# Nanobody substitutions against the addiction module toxin RelE

Target, RelE from an Alphaproteobacteria bacterium: MFTVVENPYFIKKASKILTDEQRIELIDFISVNYNRGDTISGSGGVKKLRFAHQTGKGKSGASRVIYLVLDQKGCVHLIDIFEKNTKENLSDADKNAMKKLTEILKK

Starting nanobody, numbered sequentially: EVQLVESGGGLVQAGESLRLSCAASGSTSGLISWGWYRQPPGKQREGVAAILRKGDAFYAESVKGRFAISKANAKNTVYLQMNSLRPEDTAVYYCKVRDTKTAYWGQGTQVTVSS

Here is the predicted structure of the unmutated complex.
């Protein structure tokens, strides 16, 4: 089974945006839809995907989920999450940090 | 604790339909999601479809438009309607249900699609 793994940073970020029920809904959504995300250029293969939800703990009813699919290991790592409209663009520094993280997770 | 019983699998020819059922029993009041997963021969188990307590449904791209997930709340039963079956749909199909803490899995039902 493709296992959805929540990275510690993702858990902290998601706890401020989603209720526990919404977090489980996101995990199920990703487990079915992980191939639909857009690849972030310069990130080492990290994907982003919009997740529509009712307003939870945050201010908006949609989030951008940042994740990495490791086909050979059969898992999907949830890396980060942002509320809609709180971070419009990823900097080169953000992308480089993602690339370094992918090198660690691929090992 | 939740127990799951899947049924409806079998051998069919390409283009035919099957309907899978998964009846849940036990401590079902806390369940928030229901789903179908499959394990093709020699491959890892993969997500097929899921439906949430509020009725939202999600589908893998490979089955979108052919499969439909639904649930009957009064019967604690989730269904997977599989239309226009293809040989690549051959797999053991597993029902999964969960609350915020625990995922519960059925024992699986074989679906075989011959060409």

All structures and binding effects here are computed predictions, with no experimental measurements behind them.

## Variant 1: p.Arg53Gln and p.Phe58Thr

With p.Arg53Gln and p.Phe58Thr in CDR2, predicted affinity is about unchanged. Gln53 gives up arginine's salt bridge to target Glu21. Thr58 keeps phenylalanine's contacts with target Phe29 and Val32 and adds a hydrogen bond to Asn33, so gain and loss may cancel. The starting design remains the incumbent, the best so far.

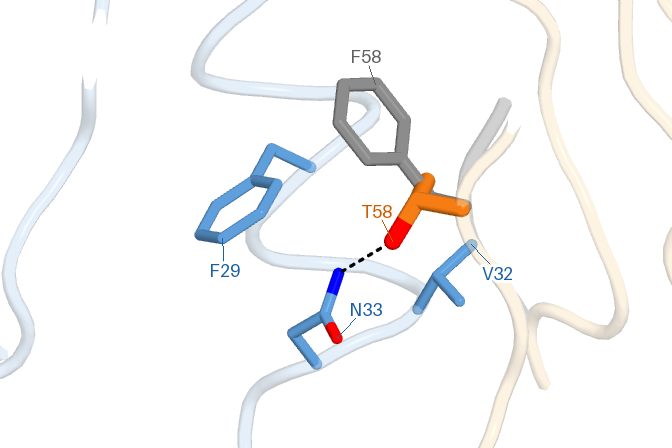
Position 58 in p.Phe58Thr (old side chain gray, new orange), with target Phe29, Val32 and Asn33 in blue. The close-ups each come from a single predicted structure, whose polar contacts are dashed; some don't hold up in repeat predictions, and the text doesn't count them.

## Variant 2: p.Asp99Thr

Computed binding holds steady with p.Asp99Thr, which is not kept. Either side chain at this CDR3 position only grazes target Ile24.

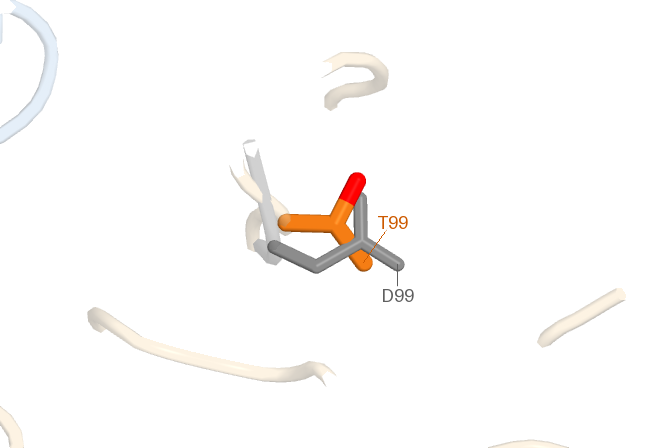
The p.Asp99Thr site, with no target residue near enough to draw.

## Variant 3: p.Thr100Lys

The CDR3 substitution p.Thr100Lys decreases predicted affinity and is dropped. Thr100 rests against target Asp20, which might seem to welcome a lysine, but the variant cannot be placed reliably and contacts offer no explanation.

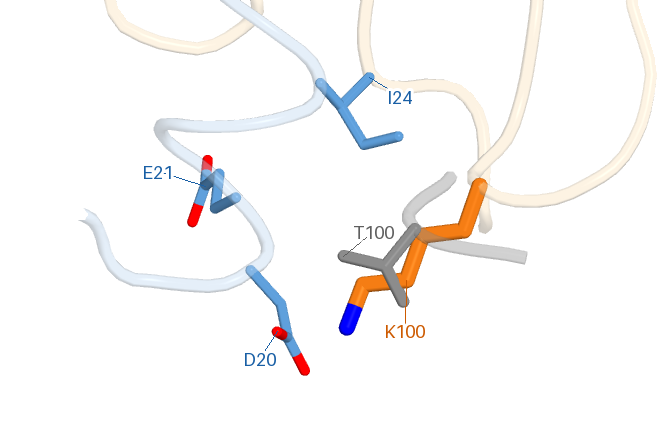
p.Thr100Lys beside target Asp20, Glu21 and Ile24.

## Variant 4: p.Ser33Ile, p.Leu52Lys and p.Thr100Lys

Combining p.Ser33Ile, p.Leu52Lys and p.Thr100Lys increases predicted affinity greatly, making this the incumbent. In CDR1, Ile33 trades serine's hydrogen bond to target Asp28 for packing against Glu25 and Asp28. Binder Tyr37 shifts its hydrogen bond from target Ser31 to Asp28, while binder Arg45 loses a backbone bond to target Phe2.

Lys52 retains leucine's contact with target Glu25, and Lys100 reaches Ile24 as well as Asp20. Added packing and positive charge plausibly suit this acidic helix. No single substitution can take the credit, and Lys100 on its own was unfavorable.

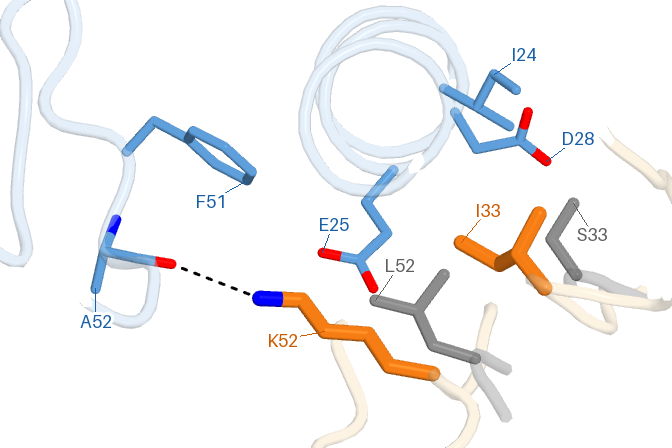
p.Leu52Lys and p.Ser33Ile with target Ile24, Glu25, Asp28, Phe51 and Ala52.

## Variant 5: p.Ile32Val and p.Arg53Lys

Computed binding goes down sharply with p.Ile32Val and p.Arg53Lys, and the incumbent stays. Its Ile32 lies against target Glu21 and Ile24, and its Arg53 forms a salt bridge with Glu21. The variant has no trustworthy pose. Both replacements are shorter, so lost reach is possible, although Gln53 was tolerated earlier.

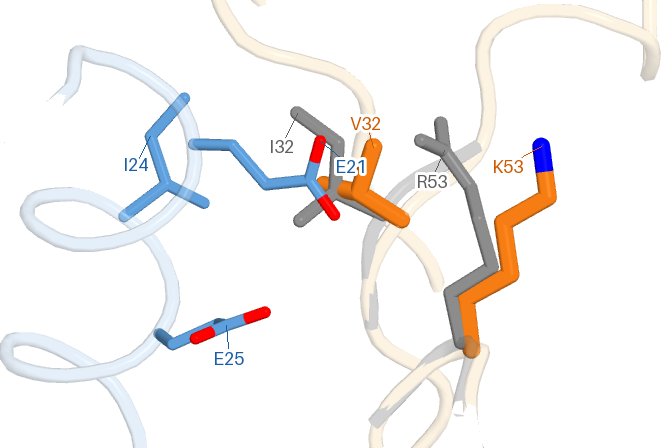
p.Ile32Val and p.Arg53Lys overlaid on the earlier pose, near target Glu21, Ile24 and Glu25.

## Variant 6: p.Arg98Ser

Predicted affinity hardly moves with p.Arg98Ser, so the incumbent stands. In CDR3, Arg98 leans on target Ile24, whereas serine merely brushes Ile24 and Asp28. The arginine's packing appears dispensable in this background.

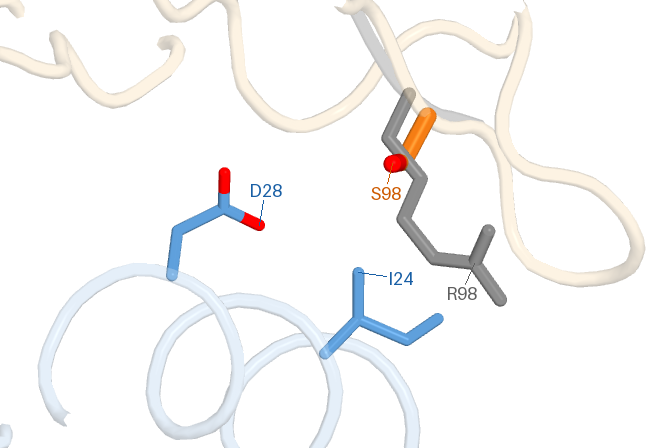
p.Arg98Ser near target Ile24 and Asp28.

## Variant 7: p.Arg98Ser and p.Asp99Gln

Pairing p.Arg98Ser with p.Asp99Gln leaves computed binding level, and neither is kept. Ser98 again makes only light contact, and Gln99 skims target Ile24 as aspartate does.

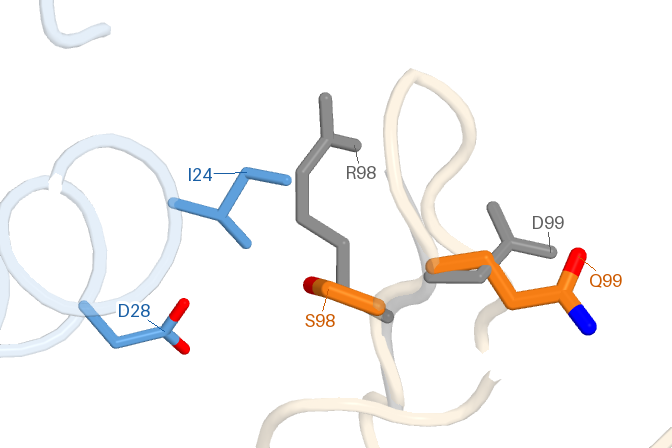
p.Arg98Ser and p.Asp99Gln near target Ile24 and Asp28.

## Variant 8: p.Asp99Thr

On the present incumbent, p.Asp99Thr causes a large decrease in predicted affinity and is discarded. No dependable pose emerges, and Asp99's marginal contact with target Ile24 does not explain why. The same substitution was neutral in the starting design, so its effect seems to depend on background.

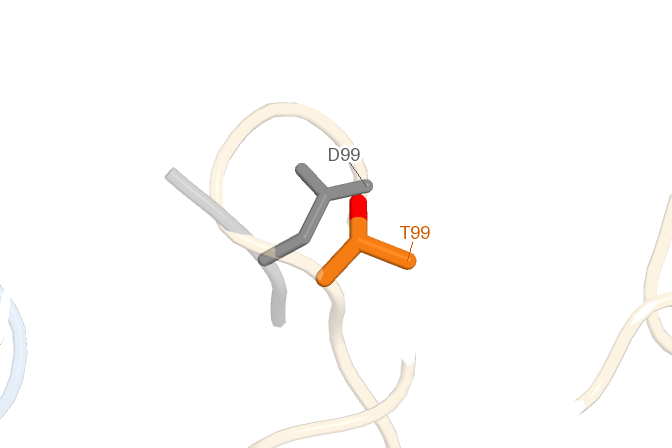
Position 99 in p.Asp99Thr, with no target residue within drawing range.

## Variant 9: p.Ile33Lys and p.Phe58Tyr

Together, p.Ile33Lys and p.Phe58Tyr send computed binding far down, and both are dropped. The incumbent's Ile33 sits against target Glu25 and Asp28, and its Phe58 against Asp28, Phe29 and Val32. The variant's placement is uncertain. A flexible lysine or an added hydroxyl could disturb that fit, but their effects cannot be separated.

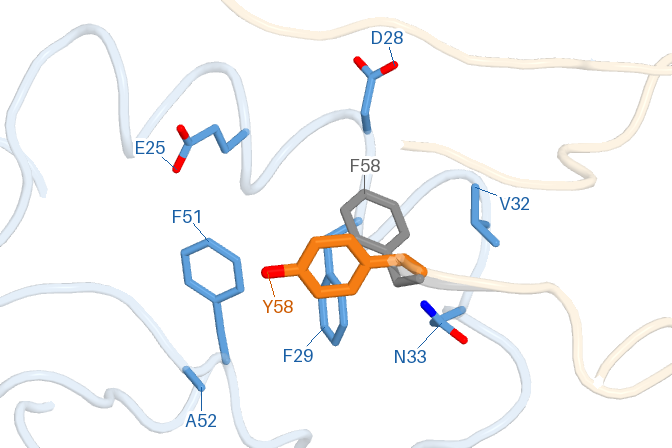
p.Phe58Tyr overlaid on the earlier pose, with target residues including Asp28, Phe29 and Val32.

## Variant 10: p.Phe58Val, p.Arg98Ser and p.Lys100Arg

Predicted affinity decreases steeply with p.Phe58Val, p.Arg98Ser and p.Lys100Arg, leaving the incumbent in place. No reliable complex is modelled. Since Ser98 was tolerated alone, suspicion falls on removing the ring from target Phe29 and Val32, or on replacing the lysine beside target Asp20 and Ile24.

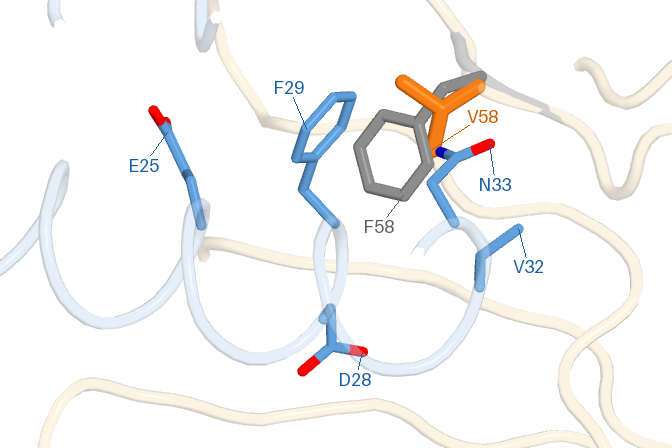
p.Phe58Val superimposed on the earlier pose, with target residues including Asp28, Phe29 and Val32.

## Variant 11: p.Ile33Leu

With p.Ile33Leu, computed binding goes down heavily, so isoleucine stays. The variant lacks a convincing pose. Leucine is similarly hydrophobic but branches farther from the backbone, suggesting that shape matters against target Glu25 and Asp28.

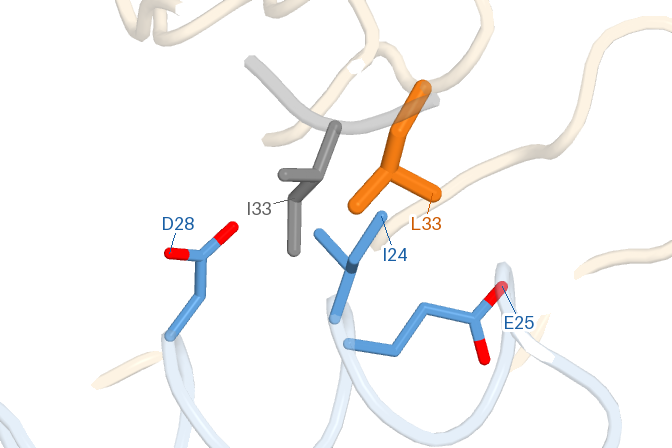
p.Ile33Leu beside target Ile24, Glu25 and Asp28.

## Variant 12: p.Tyr59Trp and p.Lys96Asn

A large decrease in predicted affinity follows p.Tyr59Trp and p.Lys96Asn, and neither is retained. In the incumbent, CDR2's Tyr59 hydrogen-bonds through its backbone to target Arg36, and CDR3's Lys96 forms a salt bridge with target Asp28. The variant's pose is unresolved. Tryptophan could keep a backbone bond, so the lost charge is the likelier cause, though it is not isolated.

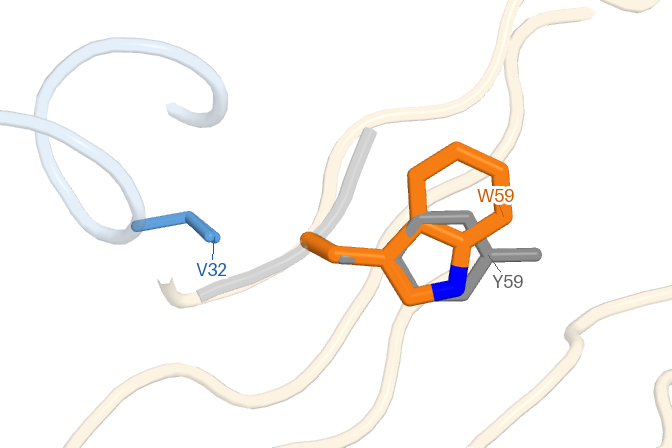
p.Tyr59Trp overlaid on the earlier pose, near target Val32.

## Variant 13: p.Lys96Ser and p.Arg98Gly

Computed binding goes down markedly with p.Lys96Ser and p.Arg98Gly, so the incumbent holds. The side chains that met target Asp28 and Ile24 are gone, and no credible pose remains. This again points to the Lys96 salt bridge, although glycine may also loosen CDR3.

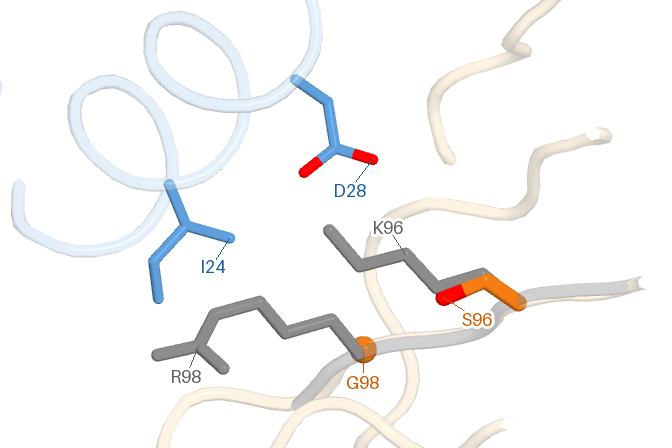
p.Lys96Ser and p.Arg98Gly superimposed on the earlier pose, near target Ile24 and Asp28.

## Variant 14: p.Leu31Ile

The CDR1 substitution p.Leu31Ile increases predicted affinity and joins the incumbent. Neither side chain touches the target consistently. Elsewhere, binder Arg98 gains packing and a salt bridge with target Asp28, and binder Tyr37 moves its hydrogen bond back to target Ser31. The benefit is presumably indirect, perhaps through loop positioning.

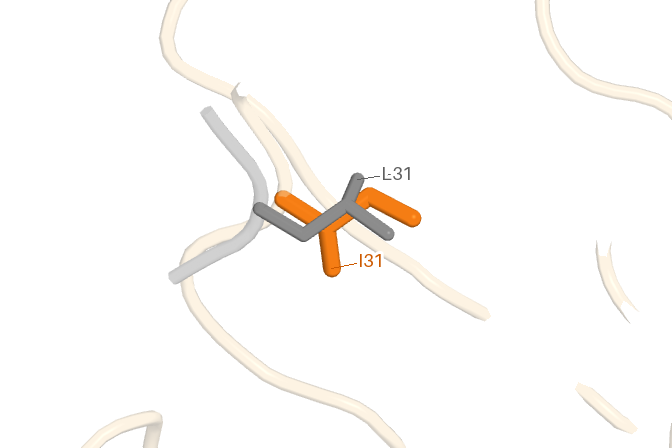
The p.Leu31Ile site, with no target residue close enough to show.

## Variant 15: p.Trp34Thr and p.Thr102Gly

Computed binding goes up with p.Trp34Thr in CDR1 and p.Thr102Gly in CDR3, and both are carried forward. Neither position has a steady target contact before or after, and binder Lys100 loses its contact with target Ile24. The contacts do not account for this gain.

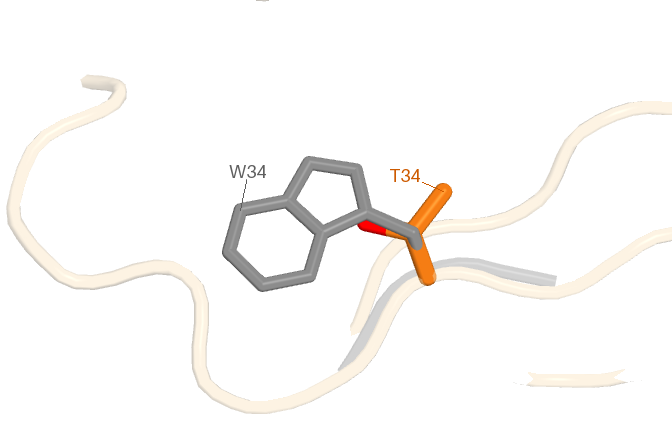
The p.Trp34Thr site, with no target residue near enough to appear.

## Variant 16: p.Phe58Gln

On its own, p.Phe58Gln decreases predicted affinity greatly and is set aside. The ring that covered target Asp28, Phe29 and Val32 becomes a flexible polar amide, and the pose becomes unreliable. This largely hydrophobic patch probably suits phenylalanine better, though compact threonine was tolerated alongside Gln53 in the starting design.

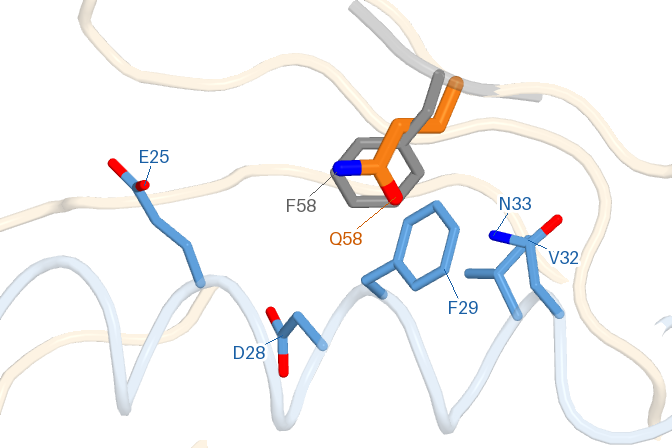
p.Phe58Gln with target Glu25, Asp28, Phe29, Val32 and Asn33.

## Variant 17: p.Lys52Leu and p.Phe58Tyr

For p.Lys52Leu with p.Phe58Tyr, computed binding goes far down, and the incumbent is unchanged. Its Lys52 by now forms a salt bridge with target Glu25, which leucine cannot do, while tyrosine brings a hydroxyl toward target Phe29 and Val32. Either could be responsible, as the variant cannot be positioned with confidence.

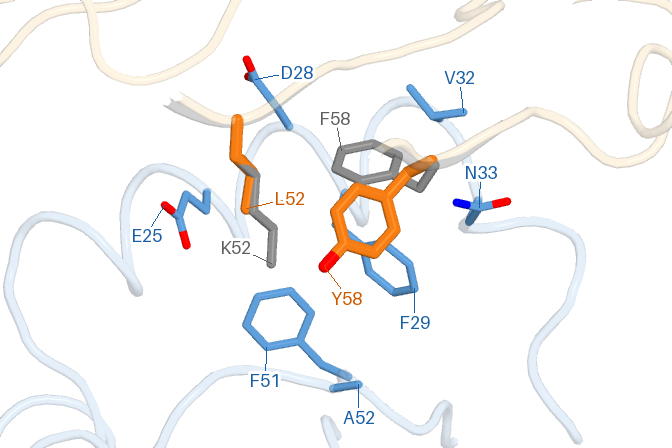
p.Phe58Tyr and p.Lys52Leu overlaid on the earlier pose, with target residues including Glu25, Phe29 and Val32.

## Variant 18: p.Arg53Trp and p.Phe58Ala

Predicted affinity decreases sharply with p.Arg53Trp and p.Phe58Ala, and both are rejected. Tryptophan cannot form arginine's salt bridge to target Glu21, and alanine offers little to cover Phe29 and Val32. Either loss may contribute to the lack of a dependable pose.

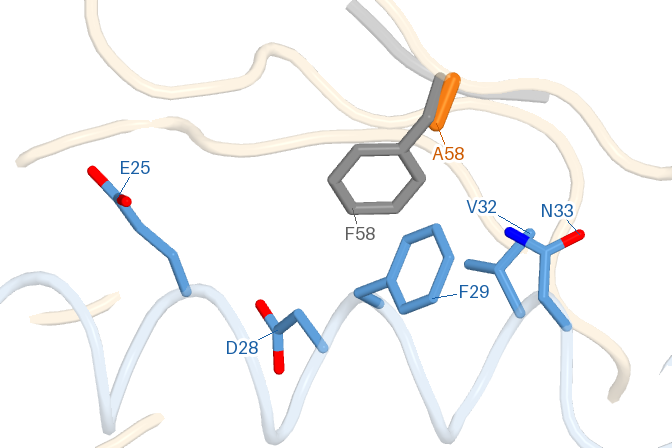
p.Phe58Ala superimposed on the earlier pose, with target residues including Asp28, Phe29 and Val32.

## The resulting design

The best design overall is variant 15: EVQLVESGGGLVQAGESLRLSCAASGSTSGIIITGWYRQPPGKQREGVAAIKRKGDAFYAESVKGRFAISKANAKNTVYLQMNSLRPEDTAVYYCKVRDKKGAYWGQGTQVTVSS

It carries p.Leu31Ile, p.Ser33Ile, p.Trp34Thr, p.Leu52Lys, p.Thr100Lys and p.Thr102Gly. Its predicted affinity is far above that of the starting nanobody, and its interface is modelled with confidence.

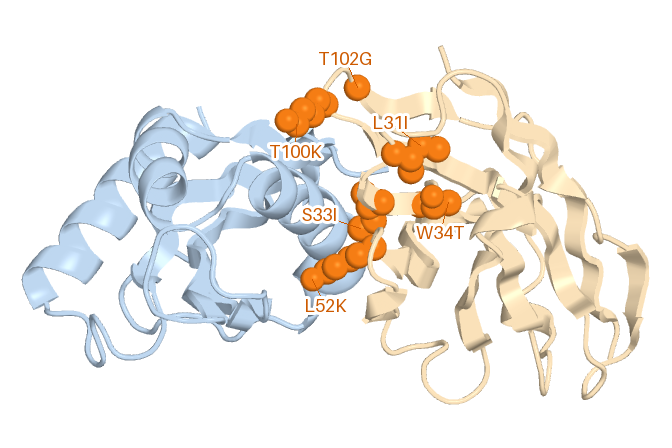
The final complex, with the target pale blue, the binder pale orange and the changed side chains as orange spheres.

## What this target wants from a binder

The predictions favor positive side chains facing RelE's acidic helix: binder Arg53 at Glu21, Lys52 at Glu25, and Lys96 and Arg98 at Asp28. Arg53 and Arg98 each proved replaceable in an earlier background, and adding Lys100 alone lowered computed binding, so charge is not sufficient.

They also favor well-fitted hydrophobic side chains: binder Ile32 against target Glu21 and Ile24, Ile33 against Asp28, and Phe58 across Asp28, Phe29 and Val32. The framework contributes too, with Tyr37 hydrogen-bonding to target Ser31, Glu61 pairing with target Arg36, and Arg45 and Trp105 meeting target Met1. Away from the contacts, the predictions prefer Ile31 and the Thr34 and Gly102 pair.

In the improved backgrounds, the predictions argue against Leu33, Gln58 and Thr99, each unfavorable alone, and less directly against any other replacement of Phe58 or removal of Lys96. Even a conservative substitution, or one that was previously neutral, can sharply decrease predicted affinity.